Shaping an antibody against ribosomal protein bL25

A tyrosine on a helix is the most distinctive feature of this site, with alanines and glutamates beside it and a set of strands nearby. It belongs to the target, the large ribosomal subunit protein bL25 L25 domain-containing protein from Nocardia terpenica. The binder is an antibody Fv, made of heavy-chain and light-chain variable domains. All structures and binding effects here are computed predictions, not measurements.

Target sequence: MTIRLEVEAPHKTGRKTRRKLHAADKCVLTLYGGGKPPQTLAVDRGLLERVEATAEFYAEPIELVIEGVATRAEARAIQRHPYRARIVHVDLVRV

Starting antibody: VH: QITLKESGPTLVKPTQTLTLTCTFSGFSLATSSGLNSWIRQPPGKALEWLASISRVDIKQNNPSLKSRLTVTKDTSKNQVVLTMTNMDPVDTATYYCARLTFDSETSTVNFIWGQGTLVTVSS VL: DIQMTQSPSSLSTSVGDRVTITCRASQDIGNYLAWYQQKPGKAPKLLIYAADRLHSGVASRFSGSGSGTDFTFTISSLQPEDVATYFCQQYLTVPLTFGQGTKLEIK

Folding the sequences together gives this model.
């Protein structure tokens, strides 16, 4: 079984957009590698945290679904908010 | 054929630091996915997960053991290493390394275990 | 953490008998459940994964069923070589957690 995570591609990127996403209880994802430019994505924080809690998330690449198109990626770094350790940002590398 | 083999001391004194090494054969830790874990079993008791490390060095430790655990990976030697500080007689157990994989092509899950090594903590 | 509660803790039956062991998870784990056989001094041997799928090379007298929180392991006809301790394990989340085991003996 492969983890599939449906994510959004915001129209704008940058610090102002990241602040808006965090205020809406979204996590920011950065997808890089595979010879392609970095791409900023967003996903519901609750959904990401349920997926992150699984052993499979750390064992195998996941499928990111961006506008219906799947890309395989591995989590390389997870940034969490102080105190509650809620996920804020994840770096993912294309495989 | 993939195999895992634990190595390290079999007798440790209280307060000492235990270092155990899991050596992998039949594949490369540098390139292969999978979750590599340390699990222990006190005599006559249930298995207890200790720590895990992913291919890309994301680490997870059993919170009940706090900061006593460090797990690292040495890809040049194809090894995963557990360090456990401040050993106590209650830590006497057989220590296993194990590897969890999910194969999406065949929809299979596999757990591969080493043979285990008994570590006795006593004066 | 997800607690795994296994019953019975021990069982003594005769060769040819049907053996049933149960495992309950404290939370819904879907089908992310494995069953193991462990003989003294040996590592656990994986018998069943995904609650009901037989691992490669495992005898067909072993089976599993269930999903969510309630799971059952069955030996259809006990053989002498089946004397061992049997464990369930959830692998949905870390920490990976294990049942306390059922010691199976032949009377």
């Amino acid at each position: 079984m492969t983890i599939r995570l449906e994510v959004e591609a915001p129209h704008k990127t940058g610090r102002k957009t990241r602040r808006k996403l965090h205020a809406a209880d979204k996590c920011v994802l950065t997808l890089y590698g595979g010879g392609k430019p970095p791409q900023t994505l967003a996903v519901d924080r609750g959904l990401l945290e349920r997926v992150e809690a699984t052993a499979e998330f750390y064992a195998e690449p996941i499928e990111l679904v961006i506008e219906g198109v799947a890309t395989r990626a591995e989590a390389r770094a997870i940034q969490r908010h102080p105190y509650r350790a809620r996920i804020v940002h994840v770096d993912l590398v294309r495989v | 054929q993939i195999t895992l083999k634990e190595s390290g001391p079999t007798l440790v004194k209280p307060t000492q630091t235990l270092t155990l090494t899991c050596t992998f054969s039949g594949f490369s830790l540098a390139t292969s996915s999978g979750l590599n874990s340390w699990i222990r079993q006190p005599p006559g008791k249930a298995l207890e997960w200790l720590a895990s490390i992913s291919r890309v060095d994301i680490k997870q430790n059993n919170p009940s053991l706090k900061s006593r655990l460090t797990v690292t990976k040495d890809t040049s030697k194809n090894q995963v290493v557990l360090t456990m500080t401040n050993m106590d007689p209650v830590d006497t157990a057989t220590y296993y390394c194990a590897r969890l994989t999910f194969d999406s092509e065949t929809s299979t899950v596999n757990f591969i275990w080493g043979q285990g090594t008994l570590v006795t903590v006593s004066s | 953490d997800i607690q795994m509660t296994q019953s019975p803790s021990s069982l003594s039956t005769s060769v040819g008998d049907r053996v049933t062991i149960t495992c309950r998870a404290s939370q819904d784990i879907g089908n992310y459940l494995a069953w193991y056989q462990q003989k003294p001094g040996k590592a656990p041997k994986l018998l069943i994964y995904a609650a009901d799928r037989l691992h490669s090379g495992v005898a067909s007298r072993f089976s599993g069923s269930g999903s969510g929180t309630d799971f059952t392991f069955t030996i259809s006809s006990l053989q002498p070589e089946d004397v061992a301790t049997y464990f369930c394990q959830q692998y949905l989340t870390v920490p990976l957690t294990f049942g306390q085991g059922t010691k199976l003996e032949i009377k």

Numbering runs sequentially along each chain, without an antibody scheme. Each variant makes one change to the baseline, the best design so far, which at first is the starting antibody.

Heavy-chain Val56, in the CDR-H2 loop, rests against target Arg76. Where does the Val56 to Arg variant land relative to the baseline?

Result: Far above it in predicted binding, and it becomes the baseline. The arginine lies against target Glu74 and Val93 and forms a salt bridge with Glu74. Pairing a long, positive side chain with this acidic strand residue probably explains the gain, which comes even as heavy-chain Phe102 loses contact with target Glu60.

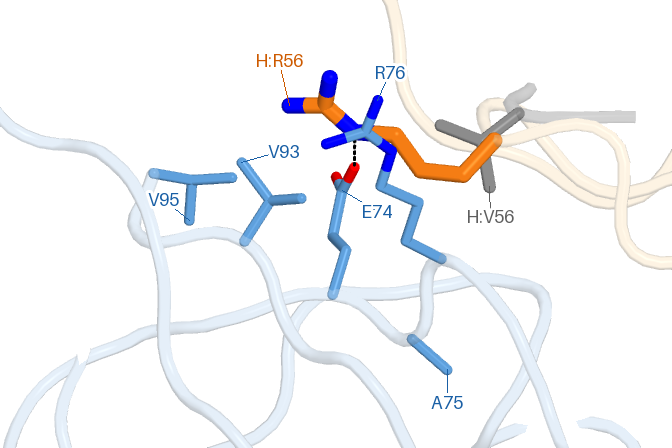
Heavy-chain Val56 to Arg, with the old side chain gray, the new one orange, and target Glu74, Arg76, Val93 and their neighbors blue. Throughout, dashed lines are the polar contacts of just the one model drawn; the discussion ignores those that don't recur across predictions.

Heavy-chain Ser54, in the same loop, touches the helix tyrosine, target Tyr58. Would Ser54 to Thr disrupt binding?

Result: Yes, predicted binding is weaker, so serine stays. Threonine still touches Tyr58, and the contacts offer no clear explanation. Its extra methyl group may crowd a tight space.

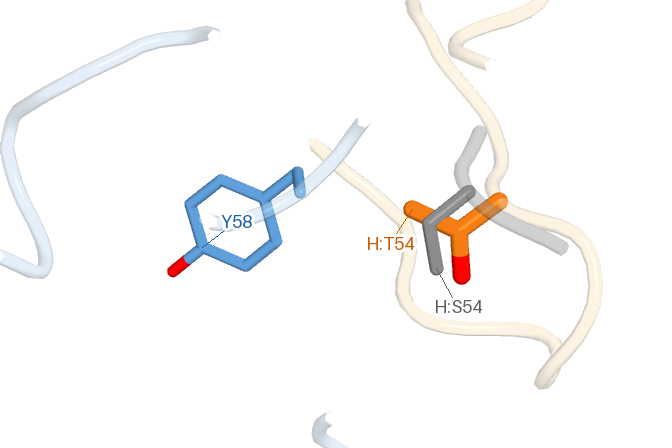
Heavy-chain Ser54 to Thr, beside target Tyr58.

Heavy-chain Gly34, in CDR-H1, shares a backbone-to-backbone hydrogen bond with target Ala59. Is binding lower or higher after Gly34 to Phe?

Result: Much lower in the prediction, and glycine stays. The modeled complex is too uncertain to show reliable contacts. Where two backbones approach this closely, there is probably no room for an aromatic ring.

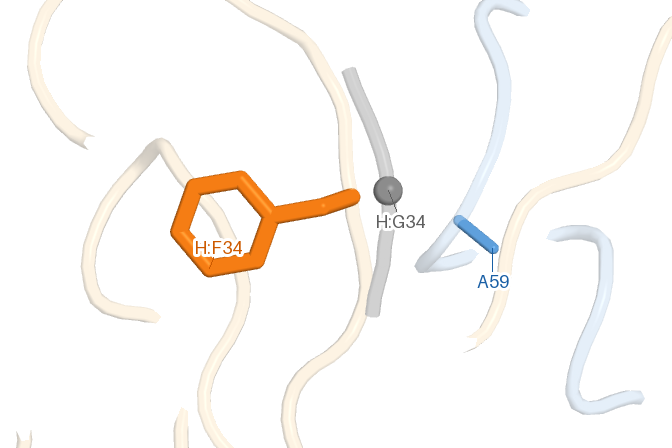
Heavy-chain Gly34 to Phe, beside target Ala59.

Heavy-chain Ser104, in CDR-H3, sits against target Met1. Does Ser104 to Lys weaken or strengthen the antibody's grip?

Result: Neither; the predicted grip is essentially unchanged, and the baseline stands. Lysine reaches target Thr2, while heavy-chain Ser33 and Phe102 gain contact with target Glu60. It also brings its positive charge near target Arg72, which may offset those gains.

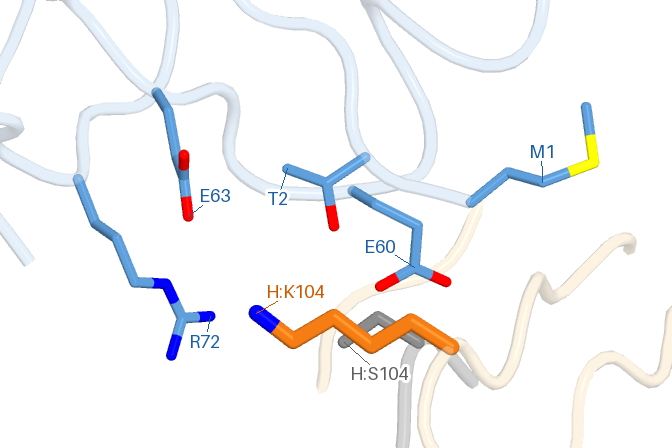
Heavy-chain Ser104 to Lys, with target Met1, Thr2, Glu60 and Arg72.

Heavy-chain Ser54 offers target Tyr58 only a small polar side chain. How would Ser54 to Phe change engagement with the target?

Result: It greatly weakens predicted engagement and is dropped. No dependable binding arrangement emerges. With threonine worse and phenylalanine far worse, limited space is a reasonable reading of this position.

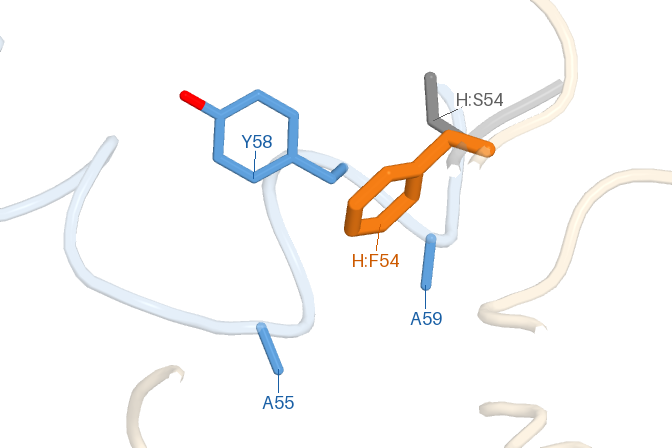
Heavy-chain Ser54 to Phe, with target Ala55, Tyr58 and Ala59.

Heavy-chain Phe102, in CDR-H3, lies across target Glu56 and Ala59. Briefly, what does Phe102 to Asp do to binding?

Result: It severely impairs predicted binding, so phenylalanine stays. The antibody can no longer be placed with confidence. Aspartate removes a broad packing surface and introduces negative charge by target Glu56 and Glu60, and both effects could hurt.

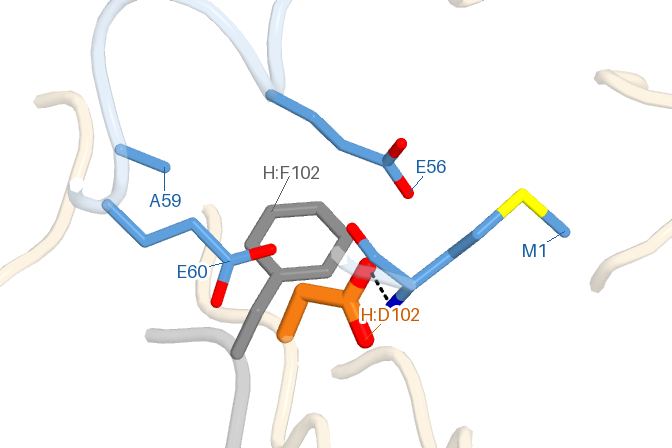
Heavy-chain Phe102 to Asp, with target Met1, Glu56, Ala59 and Glu60.

Heavy-chain Arg56 touches target Val93 and pairs its charge with target Glu74. Where does the Arg56 to Pro variant land relative to the baseline?

Result: Far below it in predicted binding, and arginine stays. The geometry of the complex is uncertain. Proline cannot make the salt bridge, and its ring may also strain the loop backbone.

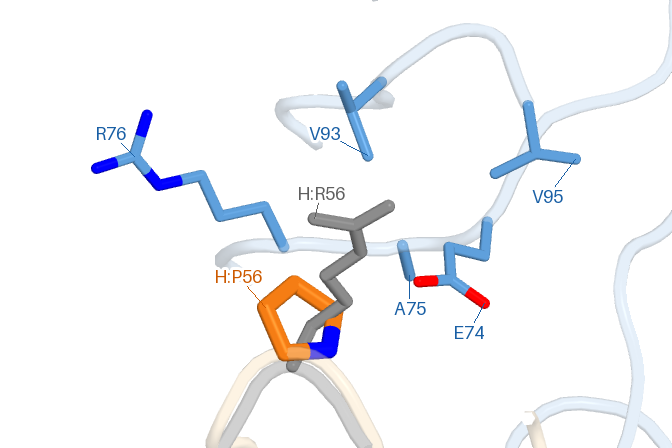
Heavy-chain Arg56 to Pro, with target Glu74, Arg76 and Val93.

Heavy-chain Gln60, in CDR-H2, leans on target Tyr58. Would Gln60 to Phe disrupt binding?

Result: No, it enhances predicted binding and joins Arg56 in the baseline. Phenylalanine meets the same tyrosine, while heavy-chain Ser54 loses its contact there. An aromatic ring probably makes a better packing partner for Tyr58 than a flexible, polar glutamine does.

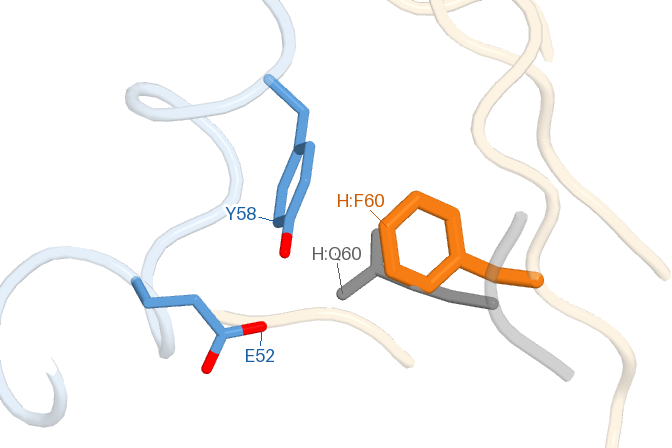
Heavy-chain Gln60 to Phe, with target Glu52 and Tyr58.

Heavy-chain Arg55, also in CDR-H2, makes its own salt bridge with target Glu74. Is binding lower or higher after Arg55 to Tyr?

Result: Lower, as modeled, so the change is dropped. Tyrosine hydrogen-bonds to Glu74 and spreads over target Ala59, Glu60 and Pro61. However, the salt bridge goes, and heavy-chain Arg56 loses contact with target Ala75 and Val93. The bulky ring may gain its contacts at its neighbor's expense.

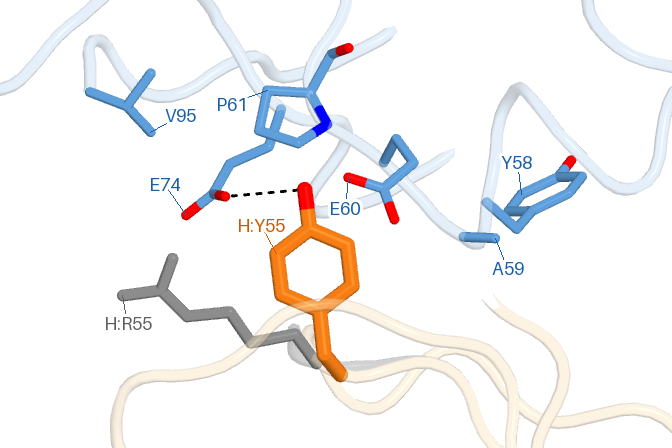
Heavy-chain Arg55 to Tyr, with target Ala59, Glu60, Pro61 and Glu74.

Heavy-chain Ser33, in CDR-H1, only grazes target Ala59, Glu60, Pro61 and Glu74. Does Ser33 to Asp weaken or strengthen the grip?

Result: It weakens the predicted grip sharply, and serine stays. Aspartate settles against Glu60 and Pro61, but its negative charge lies close to Glu74, and heavy-chain Arg56 loses touch with target Ala75. Repulsion within this acidic patch is the likely cause.

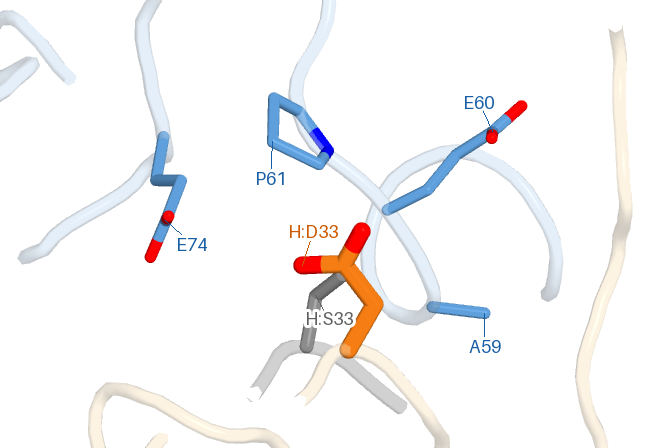
Heavy-chain Ser33 to Asp, with target Ala59, Glu60, Pro61 and Glu74.

Heavy-chain Arg55 still lies against target Glu74, opposite charges paired. How would Arg55 to Leu change engagement?

Result: It leaves predicted engagement about the same, and the baseline keeps arginine. Leucine contacts target Ala59, Glu60 and Glu74, and its backbone hydrogen-bonds to that of target Tyr58. Heavy-chain Ser33 gains a hydrogen bond to Glu60, while light-chain Tyr32 loses one to target Glu56. This salt bridge thus seems replaceable, perhaps because leucine adds packing while, unlike tyrosine, sparing the contacts of heavy-chain Arg56.

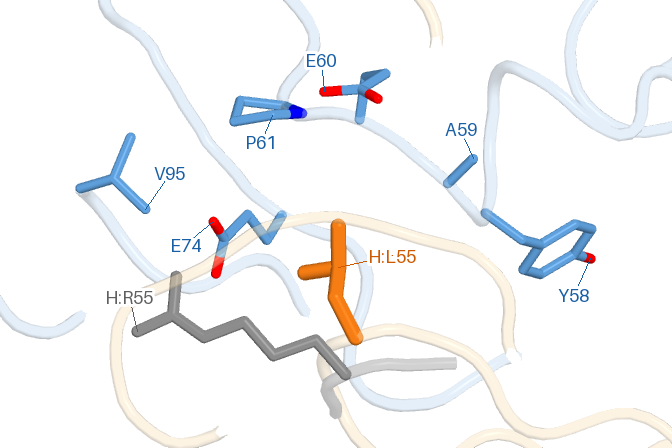
Heavy-chain Arg55 to Leu, with target Tyr58, Ala59, Glu60 and Glu74.

Light-chain Leu92, in CDR-L3, hydrogen-bonds through its backbone to the backbone of target Ala55. In short, what does Leu92 to Thr do to binding?

Result: It greatly impairs predicted binding, so leucine stays. The backbone bond survives, and heavy-chain Ser33 and Phe102 even gain hydrogen bonds to target Glu60. The contacts do not explain the loss, though leucine might support the loop's shape.

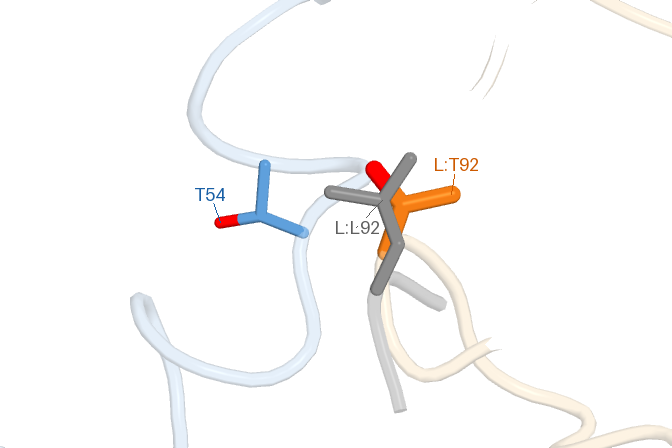
Light-chain Leu92 to Thr, beside target Thr54.

Heavy-chain Phe102 presents an uncharged ring to target Glu56 and Ala59. Where does the Phe102 to Arg variant land relative to the baseline?

Result: Far below it in the prediction, and phenylalanine stays. Arginine forms a salt bridge with Glu56 and hydrogen bonds with target Met1 and Glu60. Yet this position no longer covers Ala59, and among other shifts, light-chain Val94 leaves target Ala55. Since both charges fare badly here, the ring's nonpolar packing probably matters more than charge pairing.

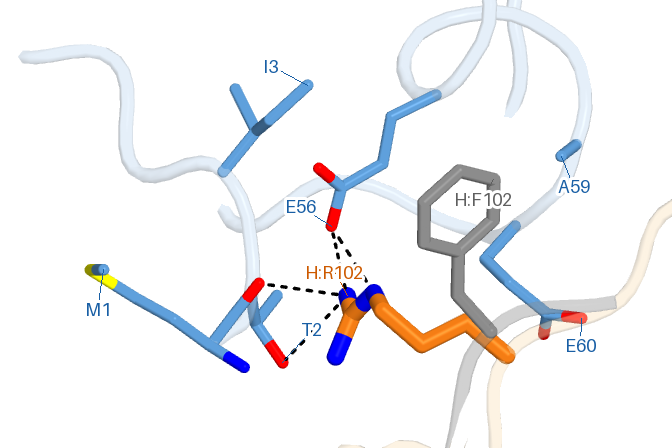
Heavy-chain Phe102 to Arg, with target Met1, Glu56, Ala59 and Glu60.

Light-chain Leu96, in CDR-L3, makes no consistent contact with the target. Would Leu96 to Phe disrupt binding?

Result: No, predicted binding improves, and the change enters the baseline. Phenylalanine reaches target Ala55, while light-chain Val94 gives up its contact there. The larger side chain plausibly fills a gap over the alanine that leucine cannot span.

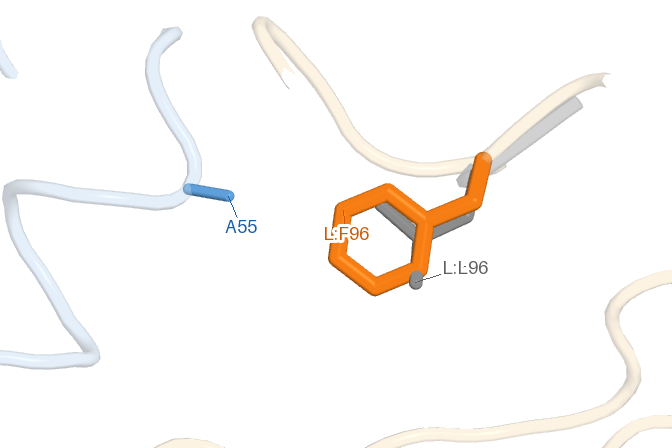
Light-chain Leu96 to Phe, beside target Ala55.

In this baseline, heavy-chain Arg56 stretches over target Glu74, Ala75, Arg76 and Val93, with its salt bridge to Glu74 intact. Is binding lower or higher after Arg56 to Pro in this setting?

Result: Lower, as computed, and arginine stays again. Proline touches Glu74 and Arg76, and heavy-chain Ser33 gains a hydrogen bond to Glu74, but the salt bridge and the reach to Ala75 and Val93 are gone. The penalty is milder than before, possibly because the two added phenylalanines help hold the complex together.

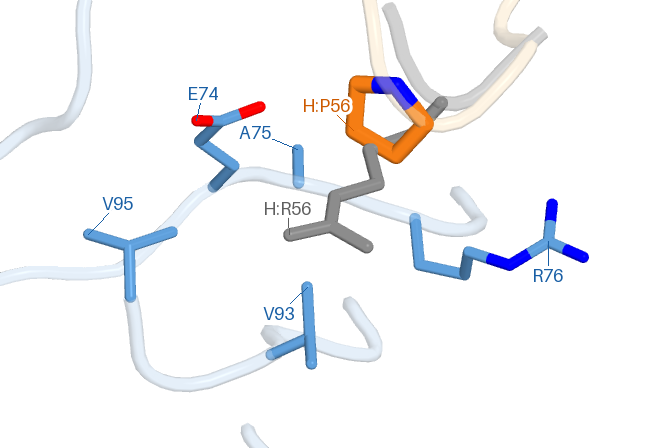
Heavy-chain Arg56 to Pro, with target Glu74, Ala75, Arg76 and Val93.

Heavy-chain Ile58, in CDR-H2, nestles against target Tyr58, Ala75 and Arg76. Does Ile58 to Met weaken or strengthen the grip?

Result: Neither; the modeled grip is much the same, so isoleucine stays. Methionine keeps Tyr58 and Arg76 and trades Ala75 for target Ala77 and Ile78. The two hydrophobic side chains appear to span helix and strand about equally well.

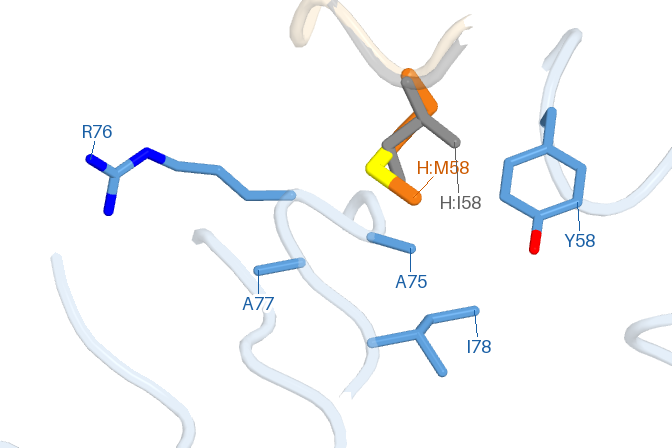
Heavy-chain Ile58 to Met, with target Tyr58, Ala75, Arg76, Ala77 and Ile78.

Light-chain Pro95, in CDR-L3, has no lasting contact with the target. How would Pro95 to Gly change engagement?

Result: It strengthens predicted engagement and becomes part of the baseline. Glycine makes no steady contact either, but light-chain Val94 returns to target Ala55, and heavy-chain Ser33 and Ser104 gain hydrogen bonds to target Glu74 and Glu60, respectively. The effect is probably indirect, with a more flexible loop letting other residues settle.

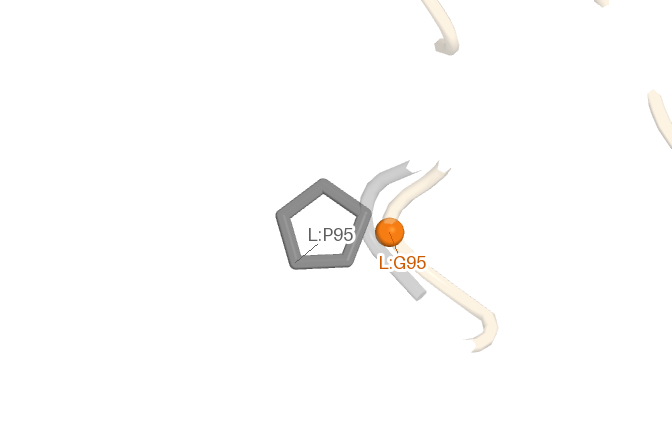
Light-chain Pro95 to Gly, with no target residue near enough to be drawn.

The best design overall combines heavy-chain Val56 to Arg and Gln60 to Phe with light-chain Leu96 to Phe and Pro95 to Gly. It is predicted to bind far better than the starting antibody, and its interface is modeled with confidence.

Final antibody: VH: QITLKESGPTLVKPTQTLTLTCTFSGFSLATSSGLNSWIRQPPGKALEWLASISRRDIKFNNPSLKSRLTVTKDTSKNQVVLTMTNMDPVDTATYYCARLTFDSETSTVNFIWGQGTLVTVSS VL: DIQMTQSPSSLSTSVGDRVTITCRASQDIGNYLAWYQQKPGKAPKLLIYAADRLHSGVASRFSGSGSGTDFTFTISSLQPEDVATYFCQQYLTVGFTFGQGTKLEIK

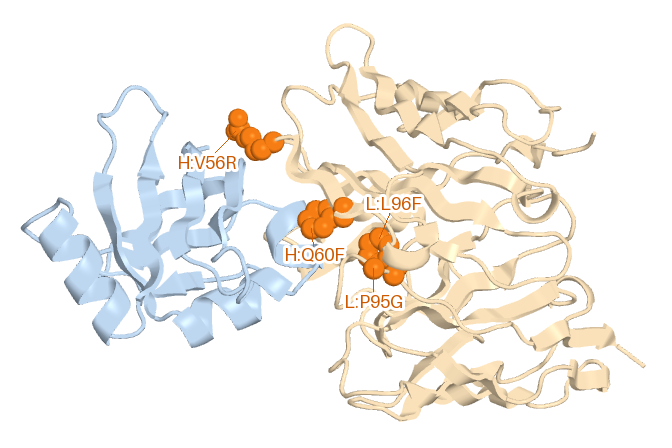
The whole final complex, with the target pale blue, the antibody pale orange and the side chains that differ from the start as orange spheres.

Along the target's helix, the predictions favor aromatic packing: heavy-chain Phe60 on target Tyr58, heavy-chain Phe102 over target Glu56, Ala59 and Glu60, and light-chain Phe96 on target Ala55. Backbone hydrogen bonds from heavy-chain Gly34 to Ala59 and from light-chain Leu92 to Ala55 accompany that packing.

On the strands, they favor a long, positive side chain at heavy-chain position 56, where arginine pairs with target Glu74 and reaches target Val93. Its neighbors allow some choice, with arginine or leucine at heavy-chain 55 and isoleucine or methionine at heavy-chain 58. Away from direct contact, glycine is preferred to proline at light-chain 95, at least next to Phe96.

The predictions argue against added bulk at heavy-chain 34 and 54, negative charge at heavy-chain 33, tyrosine at heavy-chain 55, proline at heavy-chain 56, either charge at heavy-chain 102, and threonine at light-chain 92. Extra contacts alone are a poor guide on this target, since several variants gain them and still lose predicted binding.